# Side-chain edits in a minibinder against an ABC transporter ATPase

A methionine on a helix is the most distinctive residue of this site: a long, flexible, nonpolar side chain that meets both helices of the binder. The target is an ABC transporter ATPase, possibly one domain of it, and the binder is a small helical protein of 77 residues. Structures and outcomes alike are computed, not measured; the effects described are plausible predictions of a structural model that no experiment has verified.

Target sequence: MIDYKELIPADFAPDSRVWVYQSSRLFMMSEALHVEDLLNNFAANWQSHGAPVKGYGNLFYGQFIILMADERATGVSGCSTDSSVRLIKQIEQLFKVNMFDRQMLSFLVKDKVQMLPLSQLQYAVNNNFISPDTLYFNNLVQTKEELENKWLIPVKDSWLAKRVTMSL

Starting binder sequence: MSEEEEAAEAAEIAELIEKAEEMWEKIQPGQYNFDESDEEEEEYRRLVREFNVLWRKLIRLRREQRERERERERRRR

The two are predicted to dock like this:
């Protein structure tokens, strides 16, 4: 799944809020279909103070859950954010995955999502498993515009460039 | 929306799911050795592109089906 931008809804504002969650493993196909169904139903019924939120949810690369809210009509509240977190925790329980591991980095290597812990990043760079041009999933993006332009970017263009000494 | 059209849609979705499951097994990480040859790596990329086309169609059809069901429920109320 190389062209993630085709899954991003065109009719959301560029400053639409985005939440990226990364699964600890690739979902099996039956699980991916179940997750997609849950996300679609959640987005269709998402509310803030009784008003519908213009929401979107989808599964990317079989491993990333991305939620989006266009706040032009209805802003997202603490209650509506809490409901989205409850959905992610429900998915964790159903499929026995961790969606909240902030120490785990993801890269696109030869069209595969490859994960490694942050603690091993320098070793991976030193051994040429990861290079400055390797594509990295920057899950810190917060808007639709950032998702489109800064989610899957070279290591050298990401915050990781400041955390590693490039080998030679 | 007729019962025949809904049945045809459901059958198409079921067939796409079956094909997607077969392709998913072929494109799983670690099922292809990317260190082998350029032809083998190119074949893997081709399979991934084919799967992505199929997946986008499958998700579109499922979402259209669910939206029609939600609209029908709204009209019954």
């Amino acid at each position: 799944m190389i062209d993630y931008k085709e899954l991003i809804p065109a009719d959301f504002a560029p400053d639409s809020r985005v939440w990226v969650y990364q699964s600890s493993r690739l979902f099996m196909m039956s699980e991916a279909l179940h997750v997609e169904d849950l996300l679609n139903n959640f987005a269709a019924n998402w509310q803030s103070h009784g008003a519908p939120v213009k929401g979107y949810g989808n599964l990317f690369y079989g491993q990333f859950i991305i939620l989006m809210a266009d706040e032009r009509a209805t802003g997202v509240s603490g209650c509506s954010t809490d409901s989205s977190v409850r959905l992610i925790k429900q998915i964790e329980q159903l499929f026995k995955v961790n969606m909240f591991d902030r120490q785990m980095l993801s890269f696109l290597v030869k069209d595969k999502v490859q994960m490694l812990p942050l603690s091993q990043l320098q070793y991976a760079v030193n051994n040429n498993f990861i290079s400055p041009d390797t594509l990295y999933f920057n899950n810190l993006v917060q808007t639709k515009e950032e998702l489109e332009n800064k989610w899957l970017i070279p290591v050298k263009d990401s915050w990781l460039a400041k955390r590693v000494t490039m080998s030679l | 929306m007729s019962e025949e059209e809904e049945a045809a849609e459901a059958a198409e979705i079921a067939e796409l799911i079956e094909k997607a499951e077969e392709m998913w097994e072929k494109i799983q990480p670690g099922q292809y050795n990317f260190d082998e040859s350029d032809e083998e790596e190119e074949e893997y990329r081709r399979l991934v592109r084919e799967f992505n086309v199929l997946w986008r169609k499958l998700i579109r059809l499922r979402r259209e089906q669910r939206e029609r069901e939600r609209e029908r429920e709204r009209r019954r109320r």

The methionine is target M29. In the starting model, binder A20, E21 and W24 on helix 1 and F51 and W55 on helix 2 pack against it. Further along the same face, target L33 gives way to an acidic and polar stretch, E36, D37, N40 and N41, met by binder R62, R63, R66 and R70. At another edge, binder F34, Y44 and R45 meet target K110, D111 and K112, while binder R56 pairs with target E6.

Each round edits the template, meaning the best design so far. A variant becomes the new template only if it is predicted to be better; otherwise the template is kept.

## Round 1: E41D, R62I, R66N

The edits E41D, R62I and R66N, all on binder helix 2, are together expected to give a weaker binder, so the template stays. In the template, E41 lies at the margin of target K110. R62 bonds to the backbone of target L33 and forms a salt bridge with E36, and R66 forms salt bridges with E36 and D37 and a hydrogen bond with N40. The variant has no confidently modelled placement, so its new contacts cannot be read. A likely reason is the loss of positive charge facing target acids, but the round does not separate the three edits.

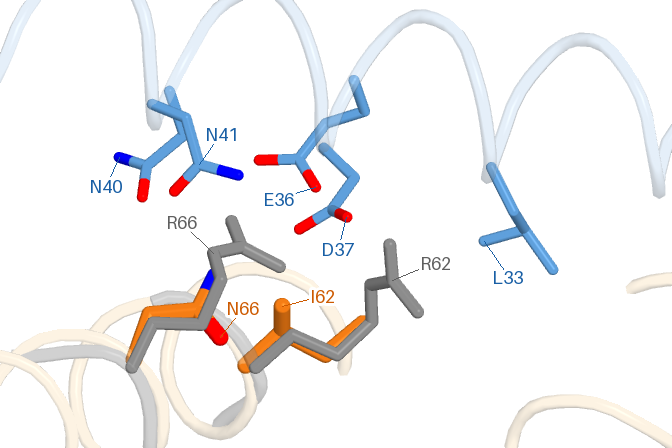
Close-up of R62I and R66N on the earlier pose, near target L33, E36, D37, N40 and N41, with old side chains gray, new ones orange and target residues blue. Dashes in these pictures mark polar contacts in a single prediction; a bond that most other predictions lack is treated as absent in the text.

## Round 2: E21Q

E21Q, on binder helix 1, leaves predicted binding essentially unchanged, and the template is kept. E21 packs against target M29, and Q21 does the same. The two side chains are similar in size, and M29 carries no charge, so it is reasonable to infer that the negative charge matters little here.

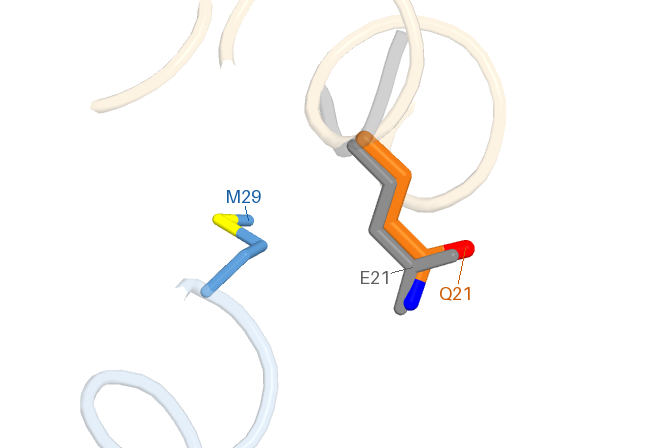
Close-up of E21Q beside target M29.

## Round 3: R70Y

With R70Y, near the end of binder helix 2, the modelled interaction gets weaker, and the edit is not carried forward. R70 hydrogen-bonds to target N40 and N41 and packs against A44. Y70 has no reliable modelled pose to compare. The inference is that the bulky ring is a poor substitute for a long, flexible, charged chain among these polar neighbors.

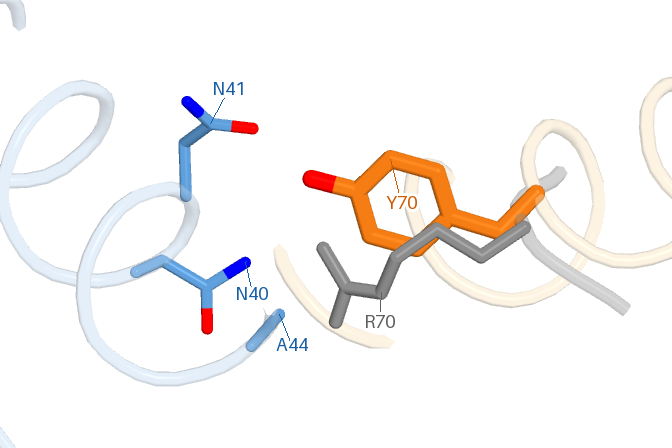
Close-up of R70Y near target N40, N41 and A44.

## Round 4: R66Q

R66Q is predicted to bind about as well as the template, which therefore stands. R66 has salt bridges with target E36 and D37; Q66 gives these up but hydrogen-bonds to D37 and N40. Other contacts shift too: binder Y32 now packs against target K112, while R62 loses its bonds to L33 and E36, and R70 loses its bond to N40. Glutamine is uncharged but still polar, which may be enough to satisfy this part of the target.

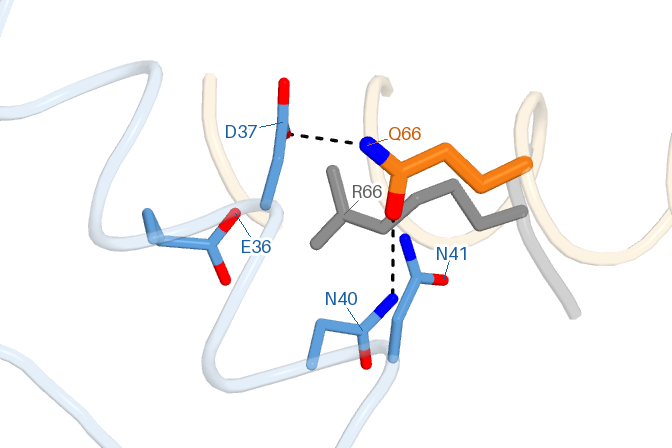
Close-up of R66Q near target E36, D37, N40 and N41.

## Round 5: R45V, R66Y, R70H

Together, R45V, R66Y and R70H are computed to be unfavorable, and the template does not change. All three replace helix 2 arginines: R45 forms a salt bridge with target D111, R66 with E36 and D37, and R70 hydrogen-bonds to N40 and N41. The model offers no trustworthy pose for the variant. Removing so much positive charge opposite acidic residues is a plausible cause, though the share of each edit is unknown.

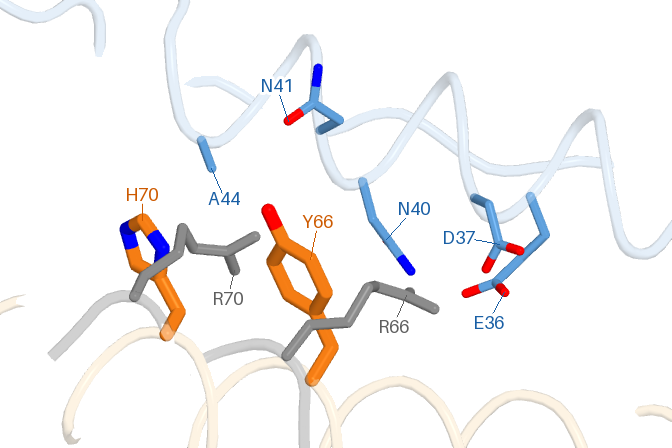
Close-up of R66Y and R70H near target E36, D37, N40, N41 and A44.

## Round 6: E41Y, F51I, I59K

The combination of E41Y, F51I and I59K, again on binder helix 2, is expected to be a weaker binder, and the template remains. Before the edits, E41 just reaches target K110, F51 packs against M29, and I59 packs against E36. No dependable pose shows what replaces these contacts. F51I trades an aromatic ring for a smaller side chain at M29, which may contribute, but nothing here isolates it from the other two edits.

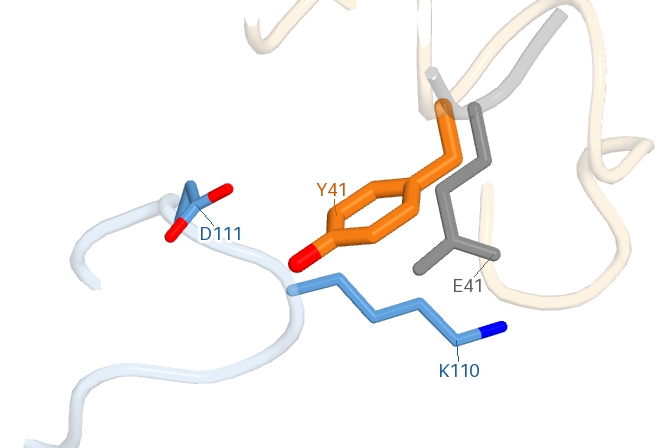
Close-up of E41Y on the earlier pose, near target K110 and D111.

## Round 7: L58A

L58A, on binder helix 2, is predicted to weaken binding, so the template is retained. L58 only grazes target L33, and the position of A58 is not modelled with confidence. Alanine is much smaller than leucine, but so slight a contact with the target does not really explain the loss.

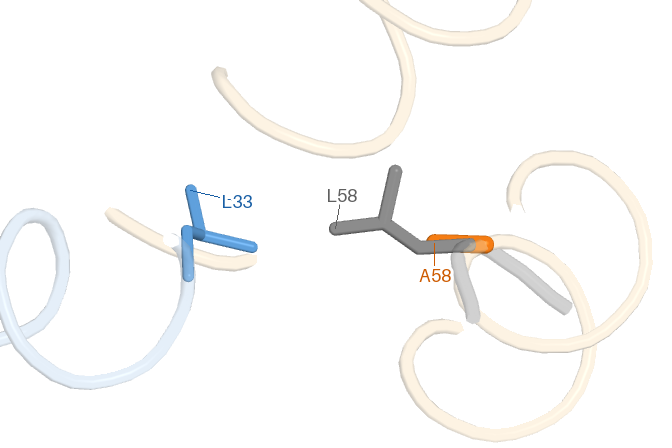
Close-up of L58A on the earlier pose, near target L33.

## Round 8: R70V

R70V is computed to be unfavorable, and arginine stays in the template. The residue at stake again hydrogen-bonds to target N40 and N41 and packs against A44. V70 is not confidently placed, but valine is short and nonpolar, so it cannot offer side-chain hydrogen bonds to the two asparagines. That loss is the likely reason.

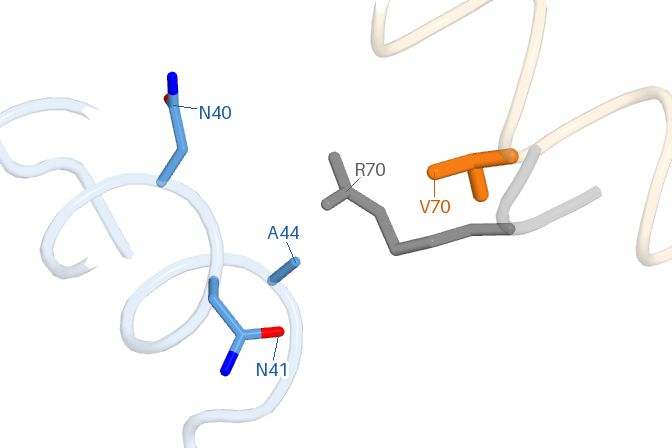
Close-up of R70V near target N40, N41 and A44.

## Round 9: N52F

N52F, on binder helix 2, is predicted to strengthen binding, and the variant becomes the new template. N52 makes only marginal contact with target I2. F52 packs against both I2 and L7. A large, nonpolar ring plausibly suits these nonpolar side chains better than a small polar amide does.

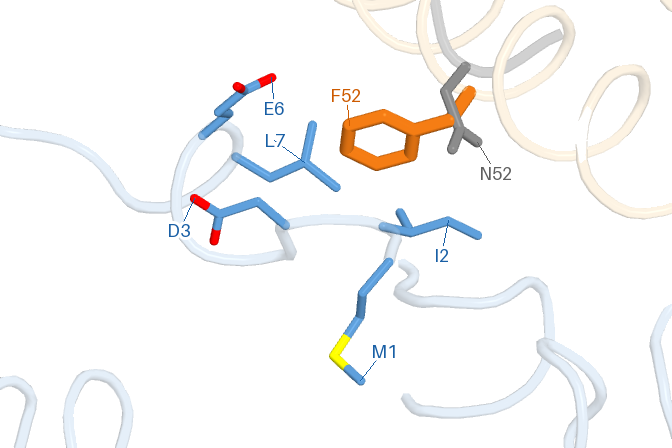
Close-up of N52F near target M1, I2, D3, E6 and L7.

## Round 10: R70F

R70F makes predicted binding much weaker, and the template, now carrying F52, is kept. R70 still hydrogen-bonds to target N40 and N41 and packs against A44 before the edit; afterwards no pose can be trusted. Phenylalanine is bulky and has no polar group in its side chain, so it probably leaves the asparagines without a partner.

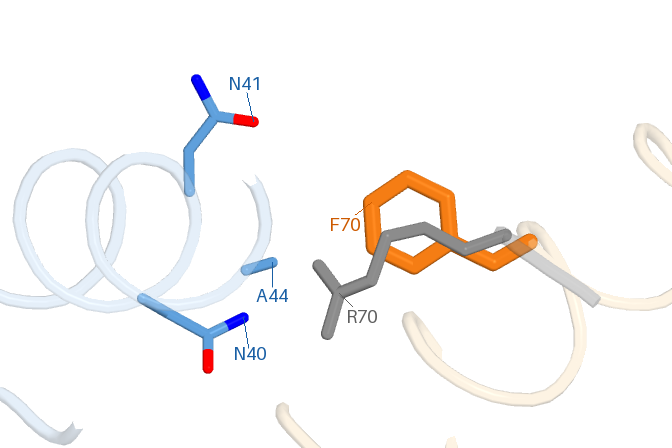
Close-up of R70F near target N40, N41 and A44.

## Round 11: R66E

R66E is expected to be a far weaker binder, and the template is unchanged. R66 forms salt bridges with target E36 and D37 and a hydrogen bond with N40. The variant's pose is not confident, but the edit places a negative charge where the target already has two. Repulsion between like charges is the probable reason.

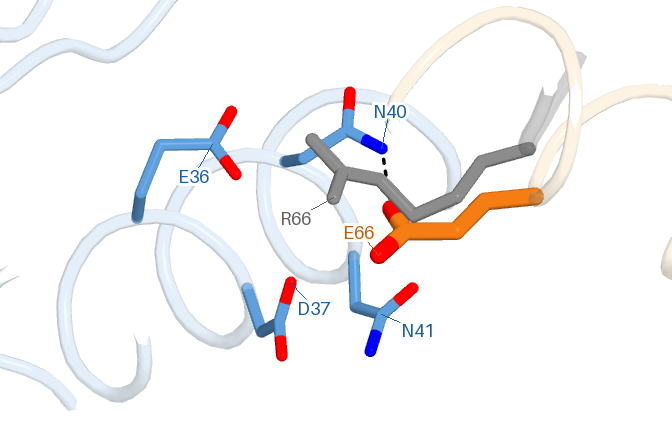
Close-up of R66E near target E36, D37, N40 and N41.

## Round 12: G30L

G30L, at the end of binder helix 1, is computed to be highly favorable, and it enters the template. G30 scarcely meets target Q114. In the new model, the backbones of binder L30 and N33 each hydrogen-bond to target K112, while binder P29, F34 and E41 lose their packing on L26, F129 and K110, respectively. The leucine side chain itself shows no clear target contact, so the contacts do not account for the size of the gain. Leucine is less flexible than glycine, and a steadier chain is one possible explanation.

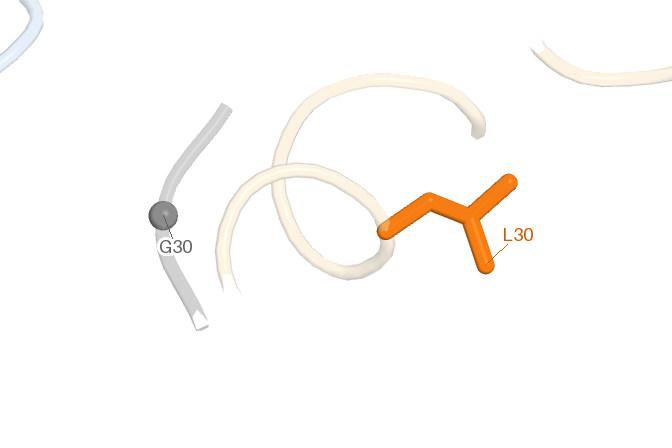
Close-up of G30L, where no target residue is close enough to be drawn.

## Round 13: F34Y

F34Y, in the binder loop, brings no real change in predicted binding, so the template carries on with F34. This ring packs against target K110, K112 and Q114, whereas Y34 keeps no steady contact with the target. Binder E41 meanwhile packs against K110, which may offset part of the loss.

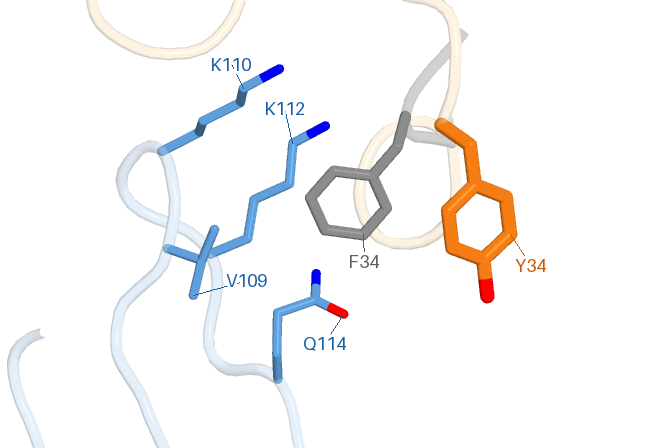
Close-up of F34Y near target V109, K110, K112 and Q114.

## Round 14: E21L, Y44E, L58W

With E21L, Y44E and L58W combined, the modelled interaction gets much weaker, and the template is kept. E21 packs against target M29, Y44 packs against D111 and K112, and L58 only skims L33. The variant yields no confident pose. Y44E brings a negative charge close to D111, which could be harmful, but the three edits cannot be told apart.

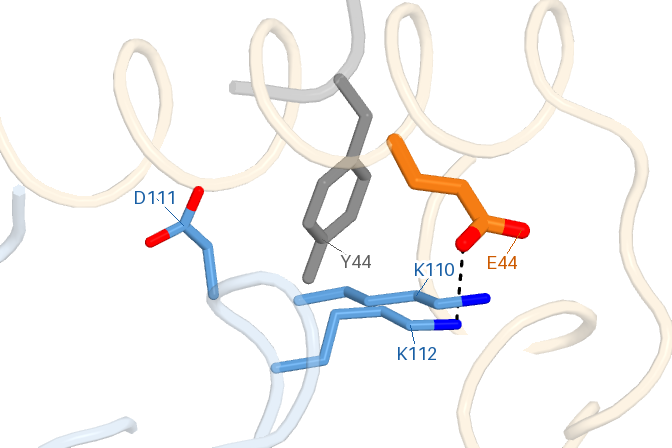
Close-up of Y44E near target K110, D111 and K112.

## Round 15: Y44F

Y44F, on binder helix 2, is predicted to be neutral, and the template retains Y44. Both the tyrosine and the phenylalanine pack against target D111 and K112, and binder E41 gains packing on K110. The rings are alike in size, so the hydroxyl group appears dispensable.

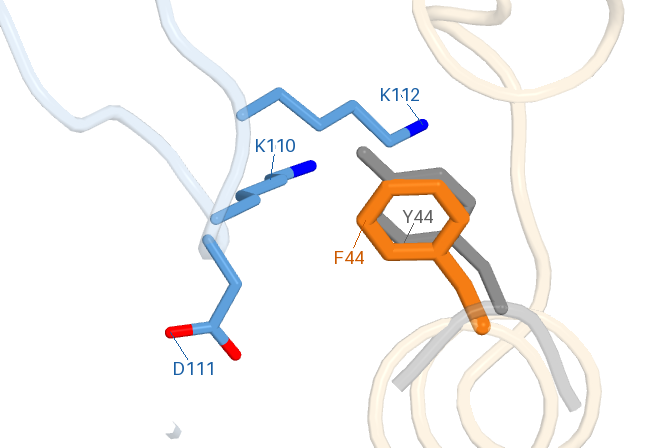
Close-up of Y44F near target K110, D111 and K112.

## Round 16: W24Y, Q31A, F34L

W24Y, Q31A and F34L together are expected to give a stronger binder, and all three join the template. Y24 keeps the packing of W24 on target L26 and M29, adds M28, and hydrogen-bonds to the backbone of F27. A31 loses glutamine's packing on K112 and its bond to the backbone of V113, but its own backbone still bonds to Q114. L34 packs against V109, K110 and Q114, and its backbone bonds to K110. Elsewhere, binder Y32 bonds to the backbone of L26, E41 packs against K110, and Y44 lets go of D111. The added polar contact of Y24 may help, yet the gain belongs to the set, not to any one edit.

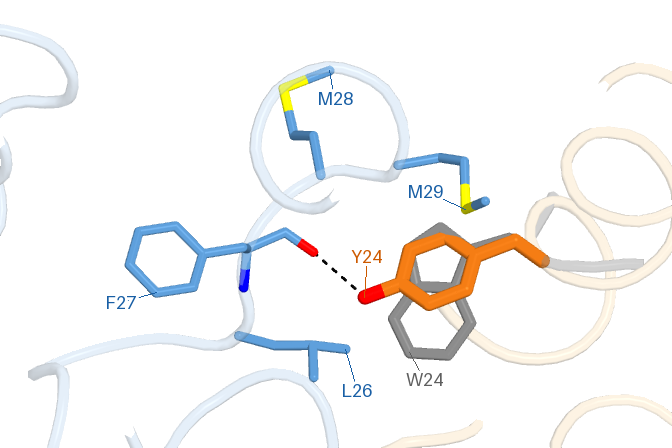
Close-up of W24Y near target L26, F27, M28 and M29.

## The overall best design

The best design is the product of this last round. It carries W24Y, G30L, Q31A, F34L and N52F, and is predicted to bind far better than the starting design.

Final binder sequence: MSEEEEAAEAAEIAELIEKAEEMYEKIQPLAYNLDESDEEEEEYRRLVREFFVLWRKLIRLRREQRERERERERRRR

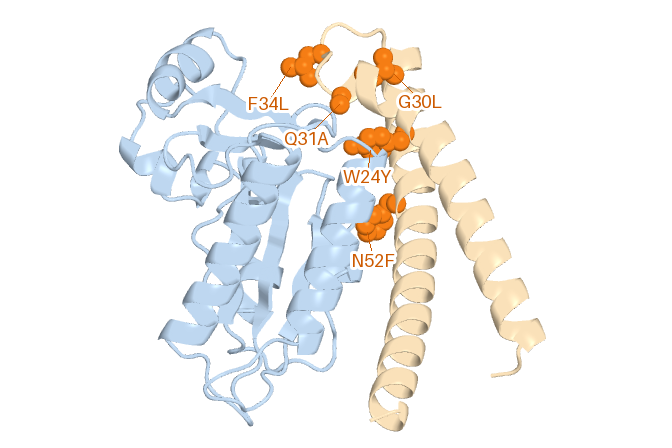
The whole final complex, with the target pale blue, the binder pale orange and the side chains that differ from the start shown as orange spheres.

## What this target wants from a binder

Around target M29 and L33, the modelled interface is nonpolar, carried by binder I17, A20, Y24, F51 and W55. At position 21, the predictions find glutamine as good as glutamate. Position 52 favors a large nonpolar ring against target I2 and L7.

Opposite target E36, D37, N40 and N41, the predictions favor long polar side chains and disfavor acids. At position 66, arginine and glutamine come out alike, while glutamate is heavily penalized; asparagine and tyrosine appear only in losing combinations. Position 70 is stricter: tyrosine, valine and phenylalanine each score as worse than arginine, and histidine is tested only within a losing set.

Near target K110, D111 and K112, an aromatic ring at position 44 is predicted to serve with or without its hydroxyl. Glutamate there belongs to a strongly unfavorable set, so its own effect stays open. Leucine is clearly favored over glycine at position 30, for reasons the contacts leave unclear. Tyrosine at 24, alanine at 31 and leucine at 34 are supported only as a group. Finally, shrinking L58 to alanine is best avoided, even though that residue hardly meets the target.